Target, a MerR family transcriptional regulator from Liquorilactobacillus: MTDEKFSLKADLVIGIGDLSKLTGVSTRQLRYWEKKGYLETPVTEKNVTRKYEFEAFYKVRAIKKYLDEGFTLGKAVERADQRKKQVMICKQFVIGNFIDVLVEDEEKLYGKIDMGYLDEVKSQHLYGIVDEKGTRFKLEID

Starting design, a 73-residue minibinder: SEEIKKEGKKFLKERAEEFLMAAIYSKLMGDKEEKKKLLDYLYKEFKKQLKEKFGKNADELIKELKEIYKAFQ

Folding the sequences together gives this model.
């Protein structure tokens, strides 16, 4: 139900101090980026401490990474926005294909992730494998 | 009670999705070293939220949260 995702986003915020500590970007820089329109408007009800939706962490960290690579602030923001779109696509894919998880070793946490069928006649069943050799895909033909 | 267990499972599912988001982000950005910092922050925050929402009933849920958190390490 859509209300579940909406409730999660409403419950997960990050204060400007924690955001600064996690990303290595000073609070002064964060406020500047906010004023420039590079960060979303803070979620604040009390007029006391700036709080952002937690998604701001991902954008701030990306901006800092591109600045460290030598991009100007404007270019770094542009690239961070592009990366955000890429991450959202990956998230949608994973959530949309995480049908079930089959536990094969409870102590070592090995198992298979049912990722569904690749074809409409359901003859090609894709799994994600997690075992002692690591992670990989496996296609099972019915 | 059954109502508390049902609410607890819903809470944990929603937070597990954020651990997944953190893992995806870390992989795509090549931020392997920052992944631990991010997961640790989320675990601490979610544990705080569990205590605030469920009070004395949070202990079992925190144990489950810890197992989910370990799975994303």
């Amino acid at each position: 139900m859509t209300d579940e995702k909406f409730s999660l986003k409403a419950d997960l915020v990050i204060g400007i101090g924690d955001l600064s500590k996690l990303t290595g970007v000073s609070t002064r820089q964060l406020r500047y980026w906010e004023k420039k329109g590079y960060l979303e408007t803070p979620v604040t009800e009390k007029n006391v401490t700036r709080k952002y939706e937690f998604e701001a962490f991902y954008k701030v960290r990306a901006i800092k990474k591109y600045l460290d690579e030598g991009f100007t602030l404007g270019k770094a923001v542009e690239r961070a926005d592009q990366r955000k779109k890429q991450v959202m696509i990956c998230k949608q894919f994973v959530i949309g294909n995480f049908i079930d998880v089959l536990v094969e070793d409870e102590e070592k946490l090995y198992g298979k992730i049912d990722m569904g069928y690749l074809d409409e006649v359901k003859s090609q069943h894709l799994y994600g494998i997690v075992d002692e050799k690591g992670t990989r895909f496996k296609l099972e033909i019915d | 009670s059954e109502e508390i267990k049902k609410e607890g499972k819903k809470f944990l599912k929603e937070r597990a999705e954020e651990f997944l988001m953190a893992a995806i982000y870390s992989k795509l950005m090549g931020d392997k070293e920052e992944k631990k910092k991010l997961l640790d922050y989320l675990y601490k925050e979610f544990k705080k939220q569990l205590k605030e929402k469920f009070g004395k009933n949070a202990d079992e849920l925190i144990k489950e949260l810890k197992e989910i958190y370990k799975a994303f390490q």

The binder meets the target with two helices. The first runs from target Leu8 and Leu12, past Tyr58, to a helical surface around Val87, Cys90 and Lys91. The second covers target Ile14, Leu22, Phe54 and Phe57, and the connecting loop lies beside target Arg61.

All structures and binding outcomes here are computed predictions, untested by experiment. Each candidate is made from, and compared with, the best design so far, called the template.

## Candidate 1

In Glu17→Gln + Leu38→Val, the original glutamate has no stable partner, while the leucine rests against target Phe54, Phe57 and Tyr58. Following these mutations, the binder is predicted to bind about as strongly as before, and the template stays.

Val38 keeps both phenylalanines but loses target Tyr58, and Gln17 only grazes target Ile95. This aromatic patch apparently does not need leucine's full bulk.

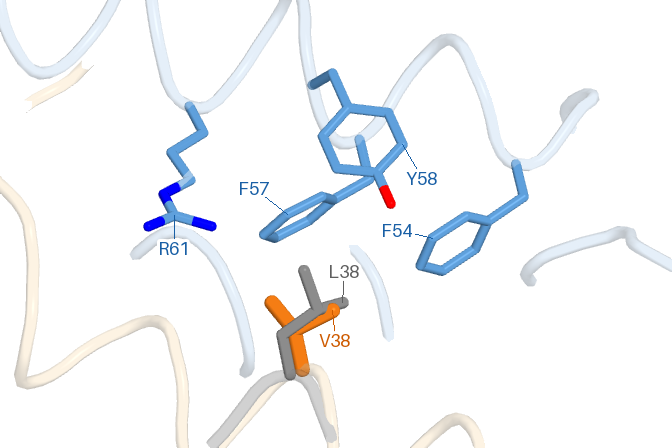
Leu38→Val, with the old side chain in gray, the new one in orange, and target Phe54, Phe57, Tyr58 and Arg61 in blue. Here and below, any dashes link polar atoms that lie close in one sampled model; the description keeps to bonds found in a majority of the models.

## Candidate 2

Lys10→Ala + Glu34→Asp changes two marginal contacts: Lys10 brushes target Glu4, and Glu34 brushes target Leu22 and Arg61. Predicted affinity stays about the same, so neither mutation is kept.

Asp34 forms a salt bridge with target Arg61, and Ala10 has no lasting contact. Binder Met21 and Leu38 both lose target Tyr58, which may offset the new charge pair.

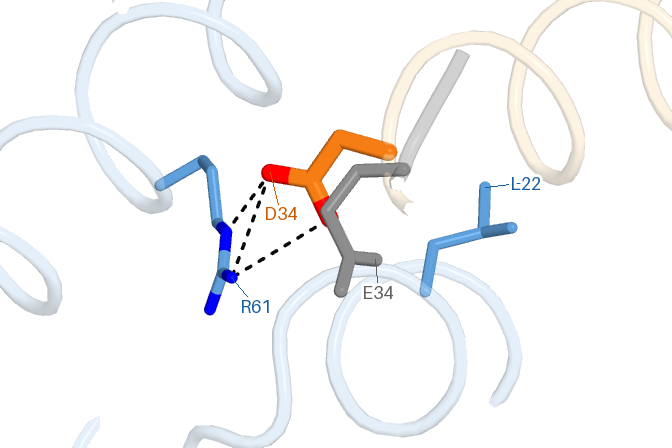
Glu34→Asp beside target Leu22 and Arg61.

## Candidate 3

Glu7→Leu + Met21→Tyr alters the first helix, where Glu7 has no regular partner and Met21 sits among target Tyr58, Val87, Met88 and Lys91. On this prediction, the pair would make binding stronger, and it enters the template.

Leu7 reaches target Phe6, while Tyr21 presents a ring to the methionine's former neighbors. Binder Ala22 gains target Tyr58, and binder Lys53 engages target Lys5 and Phe6. Added nonpolar packing is a plausible cause, though neither mutation can be credited alone.

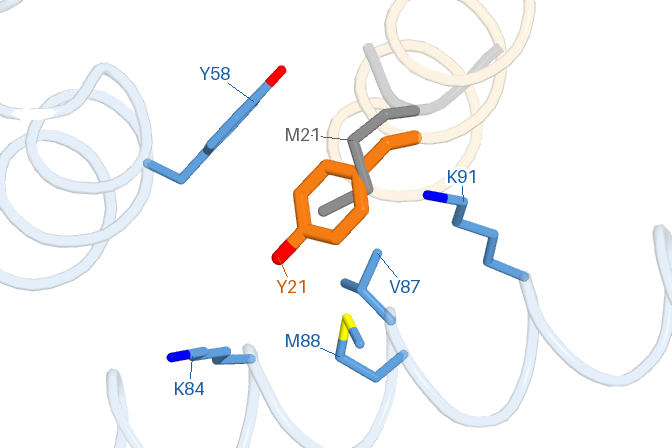
Met21→Tyr among target Tyr58, Lys84, Val87, Met88 and Lys91.

## Candidate 4

The mutations are Glu18→Asp + Tyr21→Met + Glu34→Leu. Glu18 touches target Leu12 and hydrogen-bonds to Tyr58, Tyr21 occupies the site around target Val87, and Glu34 leans on target Arg61. Taken together, they appear to strongly disfavor binding in the model and are dropped.

Asp18 lacks the hydrogen bond, Met21 misses target Lys91, and Leu34 adds target Phe57. Removing the ring at 21 may be the main cost, but the three effects are not separated.

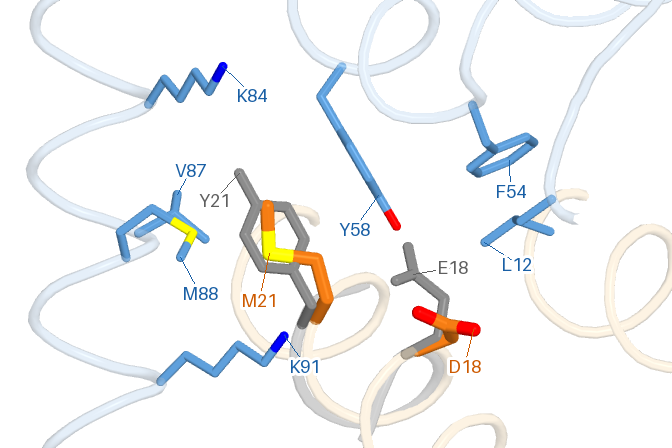
Tyr21→Met + Glu18→Asp near target Leu12, Tyr58, Val87, Met88 and Lys91.

## Candidate 5

Glu34→Tyr + Leu38→Arg + Gln49→Leu spans the second helix. The old residues contact, respectively, target Arg61, the aromatic patch and the backbone of Asp11. The predicted binding outlook is likely negative, and the template is unchanged.

Tyr34 adds target Phe57, Arg38 loses target Phe54, and Leu49 meets target Asp11 without the hydrogen bond. That missing bond could contribute, as could a positive charge placed in a largely nonpolar patch near target Arg61.

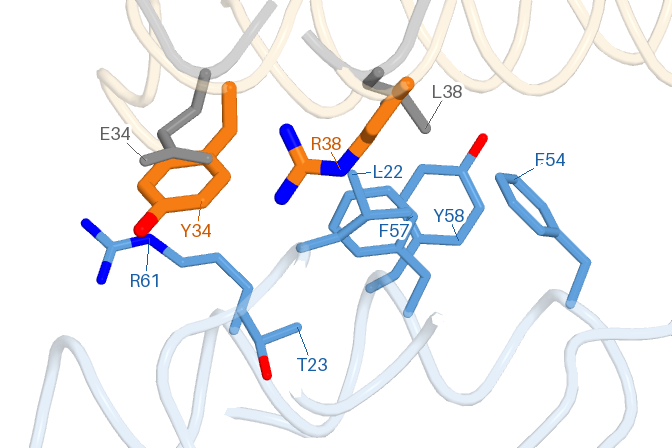
Leu38→Arg + Glu34→Tyr near target Phe54, Phe57, Tyr58 and Arg61.

## Candidate 6

Ile24→Trp replaces a first-helix residue nestled against target Val87, Cys90 and Lys91. Following this mutation, the binder is expected to bind more weakly, so isoleucine stays.

Trp24 retains only target Cys90, and binder Ala22 and Tyr25 each lose an interaction with target Tyr58. The indole is probably too bulky to sit where the compact, branched isoleucine does.

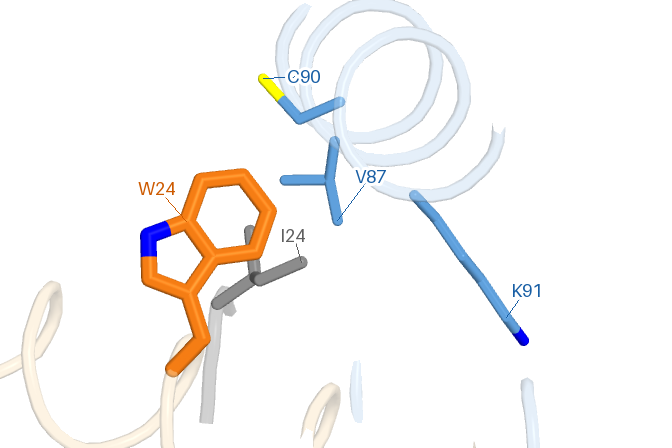
Ile24→Trp against target Val87, Cys90 and Lys91.

## Candidate 7

Leu38→Ala shortens the second-helix side chain facing target Phe54, Phe57 and Tyr58. Predicted affinity for this variant goes up, and it becomes the template.

Ala38 still touches all three rings. Binder Tyr21 gains a hydrogen bond to target Glu55, and binder Tyr25 trades target Arg61 for Lys84, although hydrogen bonds to target Tyr58 are lost. A methyl group may let the helices settle more comfortably on the target, in a way that the branched valine of candidate 1 does not.

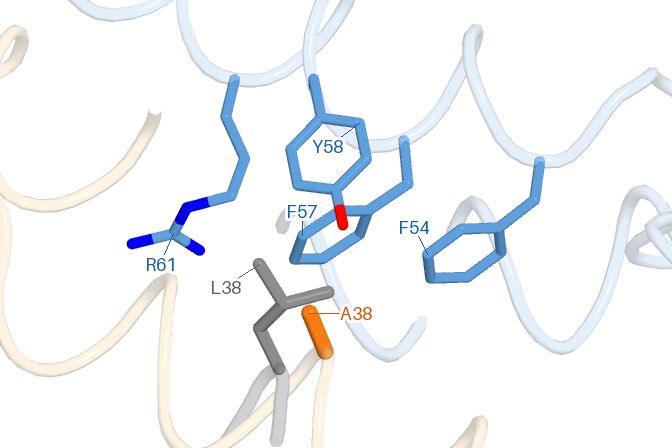
Leu38→Ala facing target Phe54, Phe57, Tyr58 and Arg61.

## Candidate 8

In Leu7→Ser + Leu42→Trp + Lys53→Tyr, the leucines touch target Phe6 and Phe54, respectively. Lys53 lies along target Lys5 and Phe6, bonding to the Lys5 backbone and pairing with Asp11. On this prediction, binding would be much weaker, and the template stands.

Ser7 scarcely reaches target Phe6, Trp42 spreads onto target Leu12 and Val13, and Tyr53 replaces the salt bridge with a hydrogen bond. A looser hold on the target's N-terminal loop or crowding by tryptophan could be responsible.

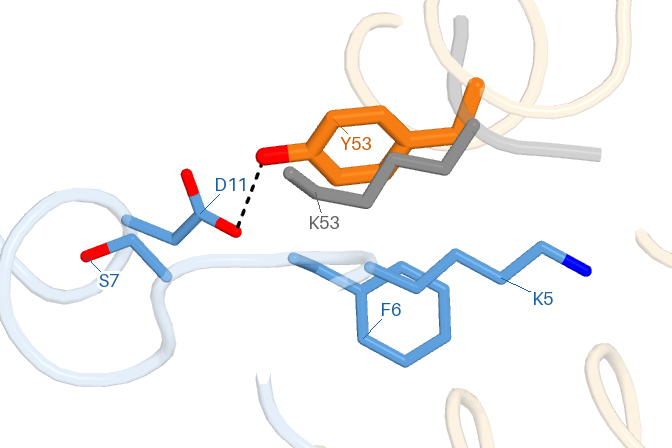
Lys53→Tyr beside target Lys5, Phe6, Ser7 and Asp11.

## Candidate 9

Leu20→Tyr + Lys53→Met replaces the leucine lying on target Val94 and Ile95 and the lysine that engages target Lys5, Phe6 and Asp11. Taken as a pair, the mutations appear to disfavor modelled binding and are not kept.

Tyr20 finds no stable contact, and Met53 keeps only target Phe6. Methionine resembles lysine's nonpolar stem but lacks its charged tip, so lost polar bonds at 53 and lost packing at 20 are both plausible costs.

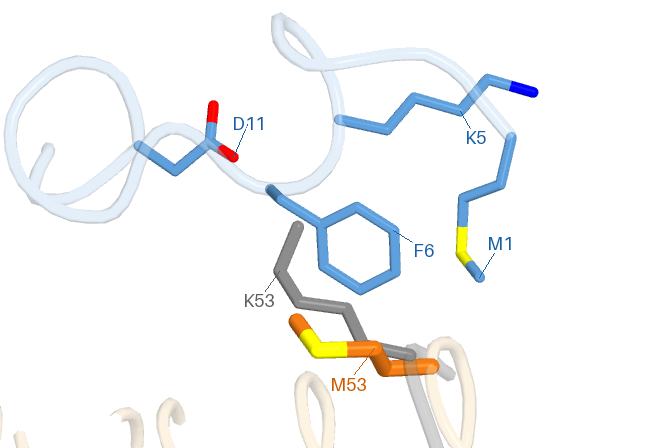
Lys53→Met beside target Met1, Lys5, Phe6 and Asp11.

## Candidate 10

Glu17→Asp + Phe46→Tyr + Phe54→Tyr changes binder residues that touch target Ile95, Leu12 and Phe6, respectively. The computed binding outlook is likely negative, leaving the template in place.

Asp17 forms a salt bridge with target Lys91, and Tyr46 keeps target Leu12. However, binder Tyr54 and Leu7 both come away from target Phe6, and binder Leu20 loses target Val94. The charge pair seemingly cannot repay the lost nonpolar contact.

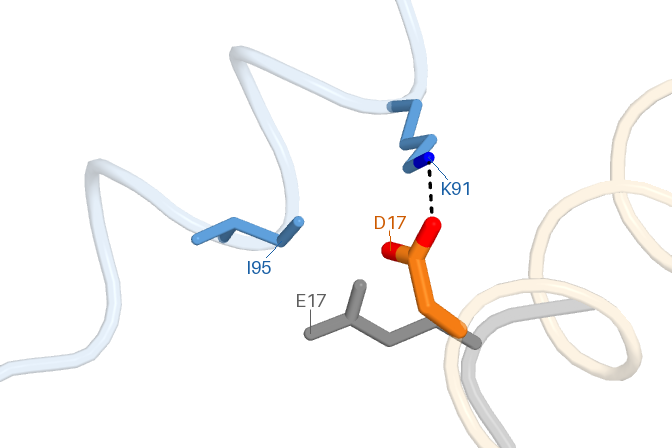
Glu17→Asp near target Lys91 and Ile95.

## Candidate 11

Tyr25→Lys + Lys53→Ile exchanges a ring surrounded by target Tyr58, Arg83, Lys84 and Val87, along with the lysine on the target's N-terminal loop. Following these mutations, the binder is predicted to bind more weakly, and neither is carried forward.

Lys25 keeps target Tyr58 and Val87 and bonds to the Tyr58 backbone, but loses Arg83 and Lys84, whose positive charges may repel it. Ile53 holds only target Phe6, so the missing polar bonds there may also matter.

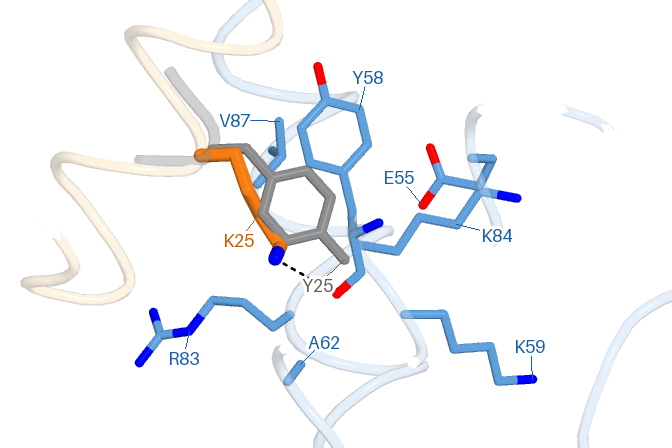
Tyr25→Lys among target Tyr58, Arg83, Lys84 and Val87.

## Candidate 12

In Glu18→Ile + Ile24→Tyr, the old glutamate touches target Leu12, and the old isoleucine meets target Val87, Cys90 and Lys91. Predicted affinity goes down sharply, and the template stays.

The binder cannot be placed reliably on the target, so there are no new contacts to explain the result. A poor fit for a large ring at 24 would agree with candidate 6, but Ile18 may contribute too.

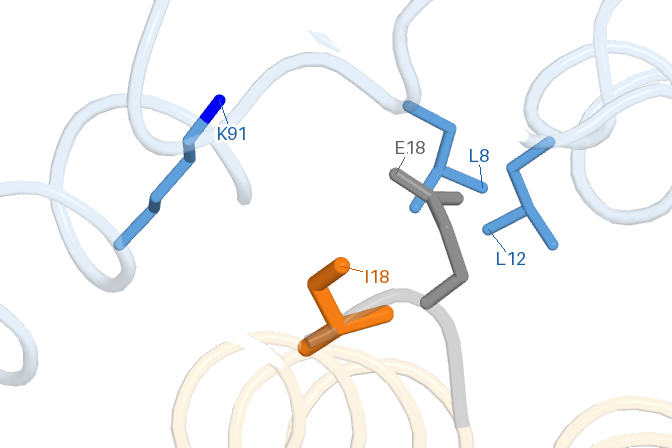
Glu18→Ile with target Leu8, Leu12 and Lys91.

## Candidate 13

Glu33→Lys + Phe54→Val alters both ends of the second helix, where the glutamate skims target Arg61 and the phenylalanine touches target Phe6. On this prediction, binding would be little different, and the template is retained.

Lys33 remains peripheral, which may be why the charge reversal is tolerated. Val54 moves to target Leu8, and gains and losses along that target loop appear to balance.

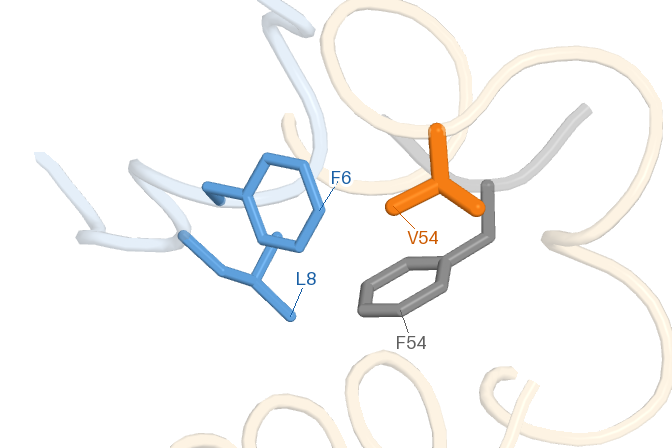
Binder Phe54→Val near target Phe6 and Leu8.

## Candidate 14

The mutations are Glu18→Asp + Lys27→Tyr + Glu34→Leu. Glu18 touches target Leu12, Lys27 has no consistent partner, and Glu34 lies against target Phe57, Tyr58 and Arg61. Taken together, they appear to favor predicted binding, and all three join the template.

Leu34 keeps the same neighbors and may suit their rings better than a carboxylate does. Asp18 makes only glancing contact and Tyr27 none that persists, so contacts explain the gain only partly. Asp18 and Leu34 also occur in candidate 4, which lacks Tyr21, Tyr27 and Ala38, suggesting that the surrounding sequence matters.

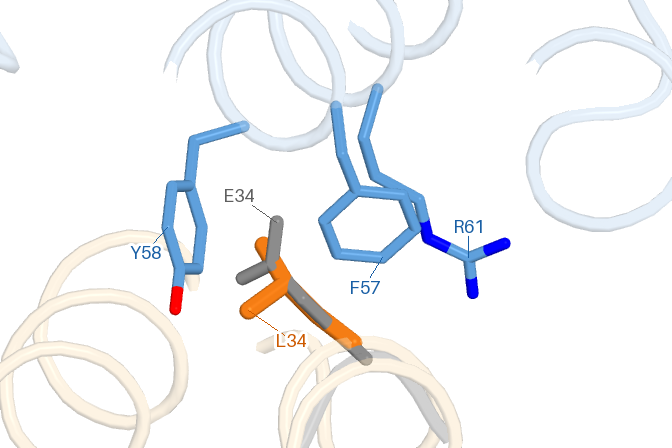
Glu34→Leu against target Phe57, Tyr58 and Arg61.

## Candidate 15

Asp31→Gln changes the binder's loop residue that forms a salt bridge with target Arg61. The modelled binding outlook is likely negative, so aspartate stays.

Gln31 only brushes target Arg61 and Lys65, and the first helix loses packing against target Glu55, Arg83 and Gln86. The charge pair probably anchors the loop and helps seat the adjoining helix.

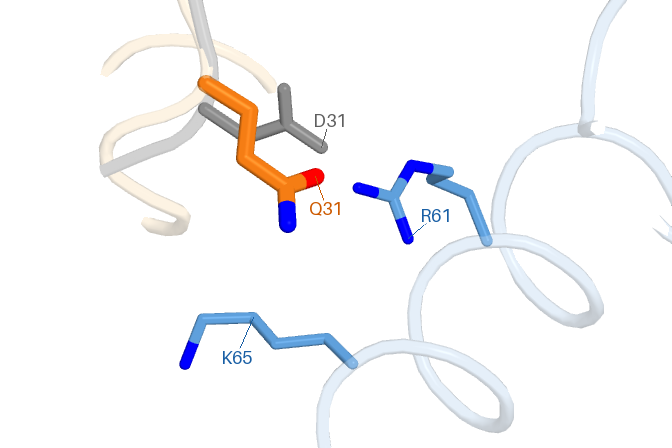
Asp31→Gln beside target Arg61 and Lys65.

## Candidate 16

In Glu17→Asp + Leu34→Lys, the glutamate rests on target Ile95 and the leucine on target Phe57, Tyr58 and Arg61. Following these mutations, the binder is expected to bind far more weakly, and both are discarded.

Asp17 again pairs with target Lys91. Lys34 keeps the leucine's neighbors and adds a hydrogen bond to the target Tyr58 backbone. Its positive charge beside target Arg61 may be costly, although Asp17 could share the blame.

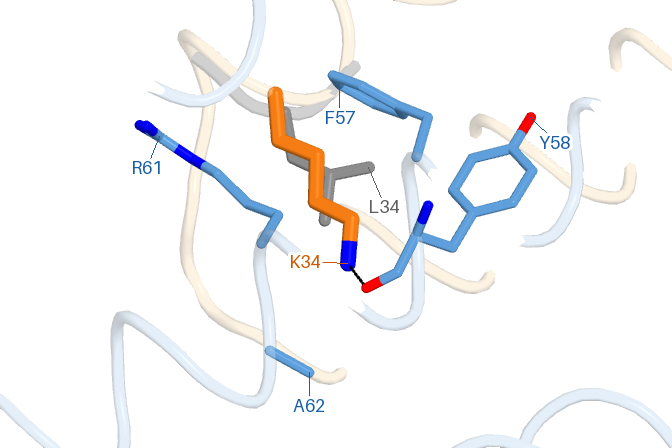
Leu34→Lys near target Phe57, Tyr58, Arg61 and Ala62.

## The resulting design

Candidate 14 is the best overall, with far better predicted binding than the start and a confidently modelled interface. It carries Glu7→Leu + Glu18→Asp + Met21→Tyr + Lys27→Tyr + Glu34→Leu + Leu38→Ala.

Final sequence: SEEIKKLGKKFLKERAEDFLYAAIYSYLMGDKELKKKALDYLYKEFKKQLKEKFGKNADELIKELKEIYKAFQ

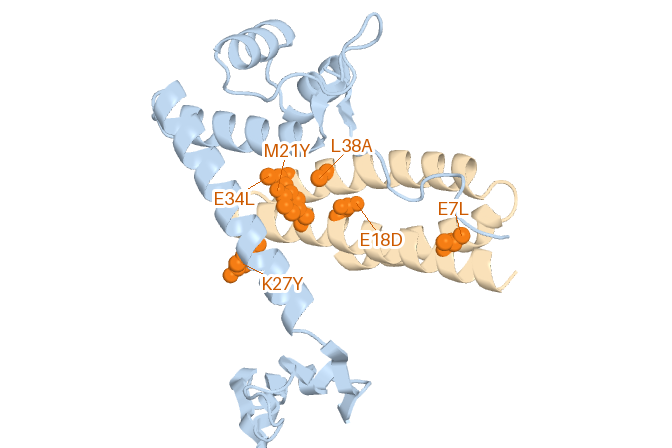
The whole final complex, with the target in pale blue, the binder in pale orange and side chains that differ from the start as orange spheres.

## What the target wants

On the binder's first helix, the predictions favor tyrosines at 21 and 25 between target Tyr58 and Val87, flanked by aliphatic residues at 20 and 24. On the second, they favor a small residue at 38 against target Phe54, Phe57 and Tyr58, and the best design places leucine beside it at 34. Binder Leu28, Met29 and Tyr41 also pack broadly, though no candidate varies them.

Around this core, the favored design has an acidic residue at 31 for target Arg61, and holds the target's N-terminal loop with nonpolar Leu7 and Phe46 and hydrogen-bonding Gln49 and Lys53. Only the preferences for Ile24, Asp31 and Ala38 rest on single mutations.

The predictions argue against large rings at 24 and against neutralizing 31. Less certainly, since these changes come in combinations, they also disfavor positive charges at 25, 34 or 38, aspartate at 17, tyrosine at 20 and replacing Lys53.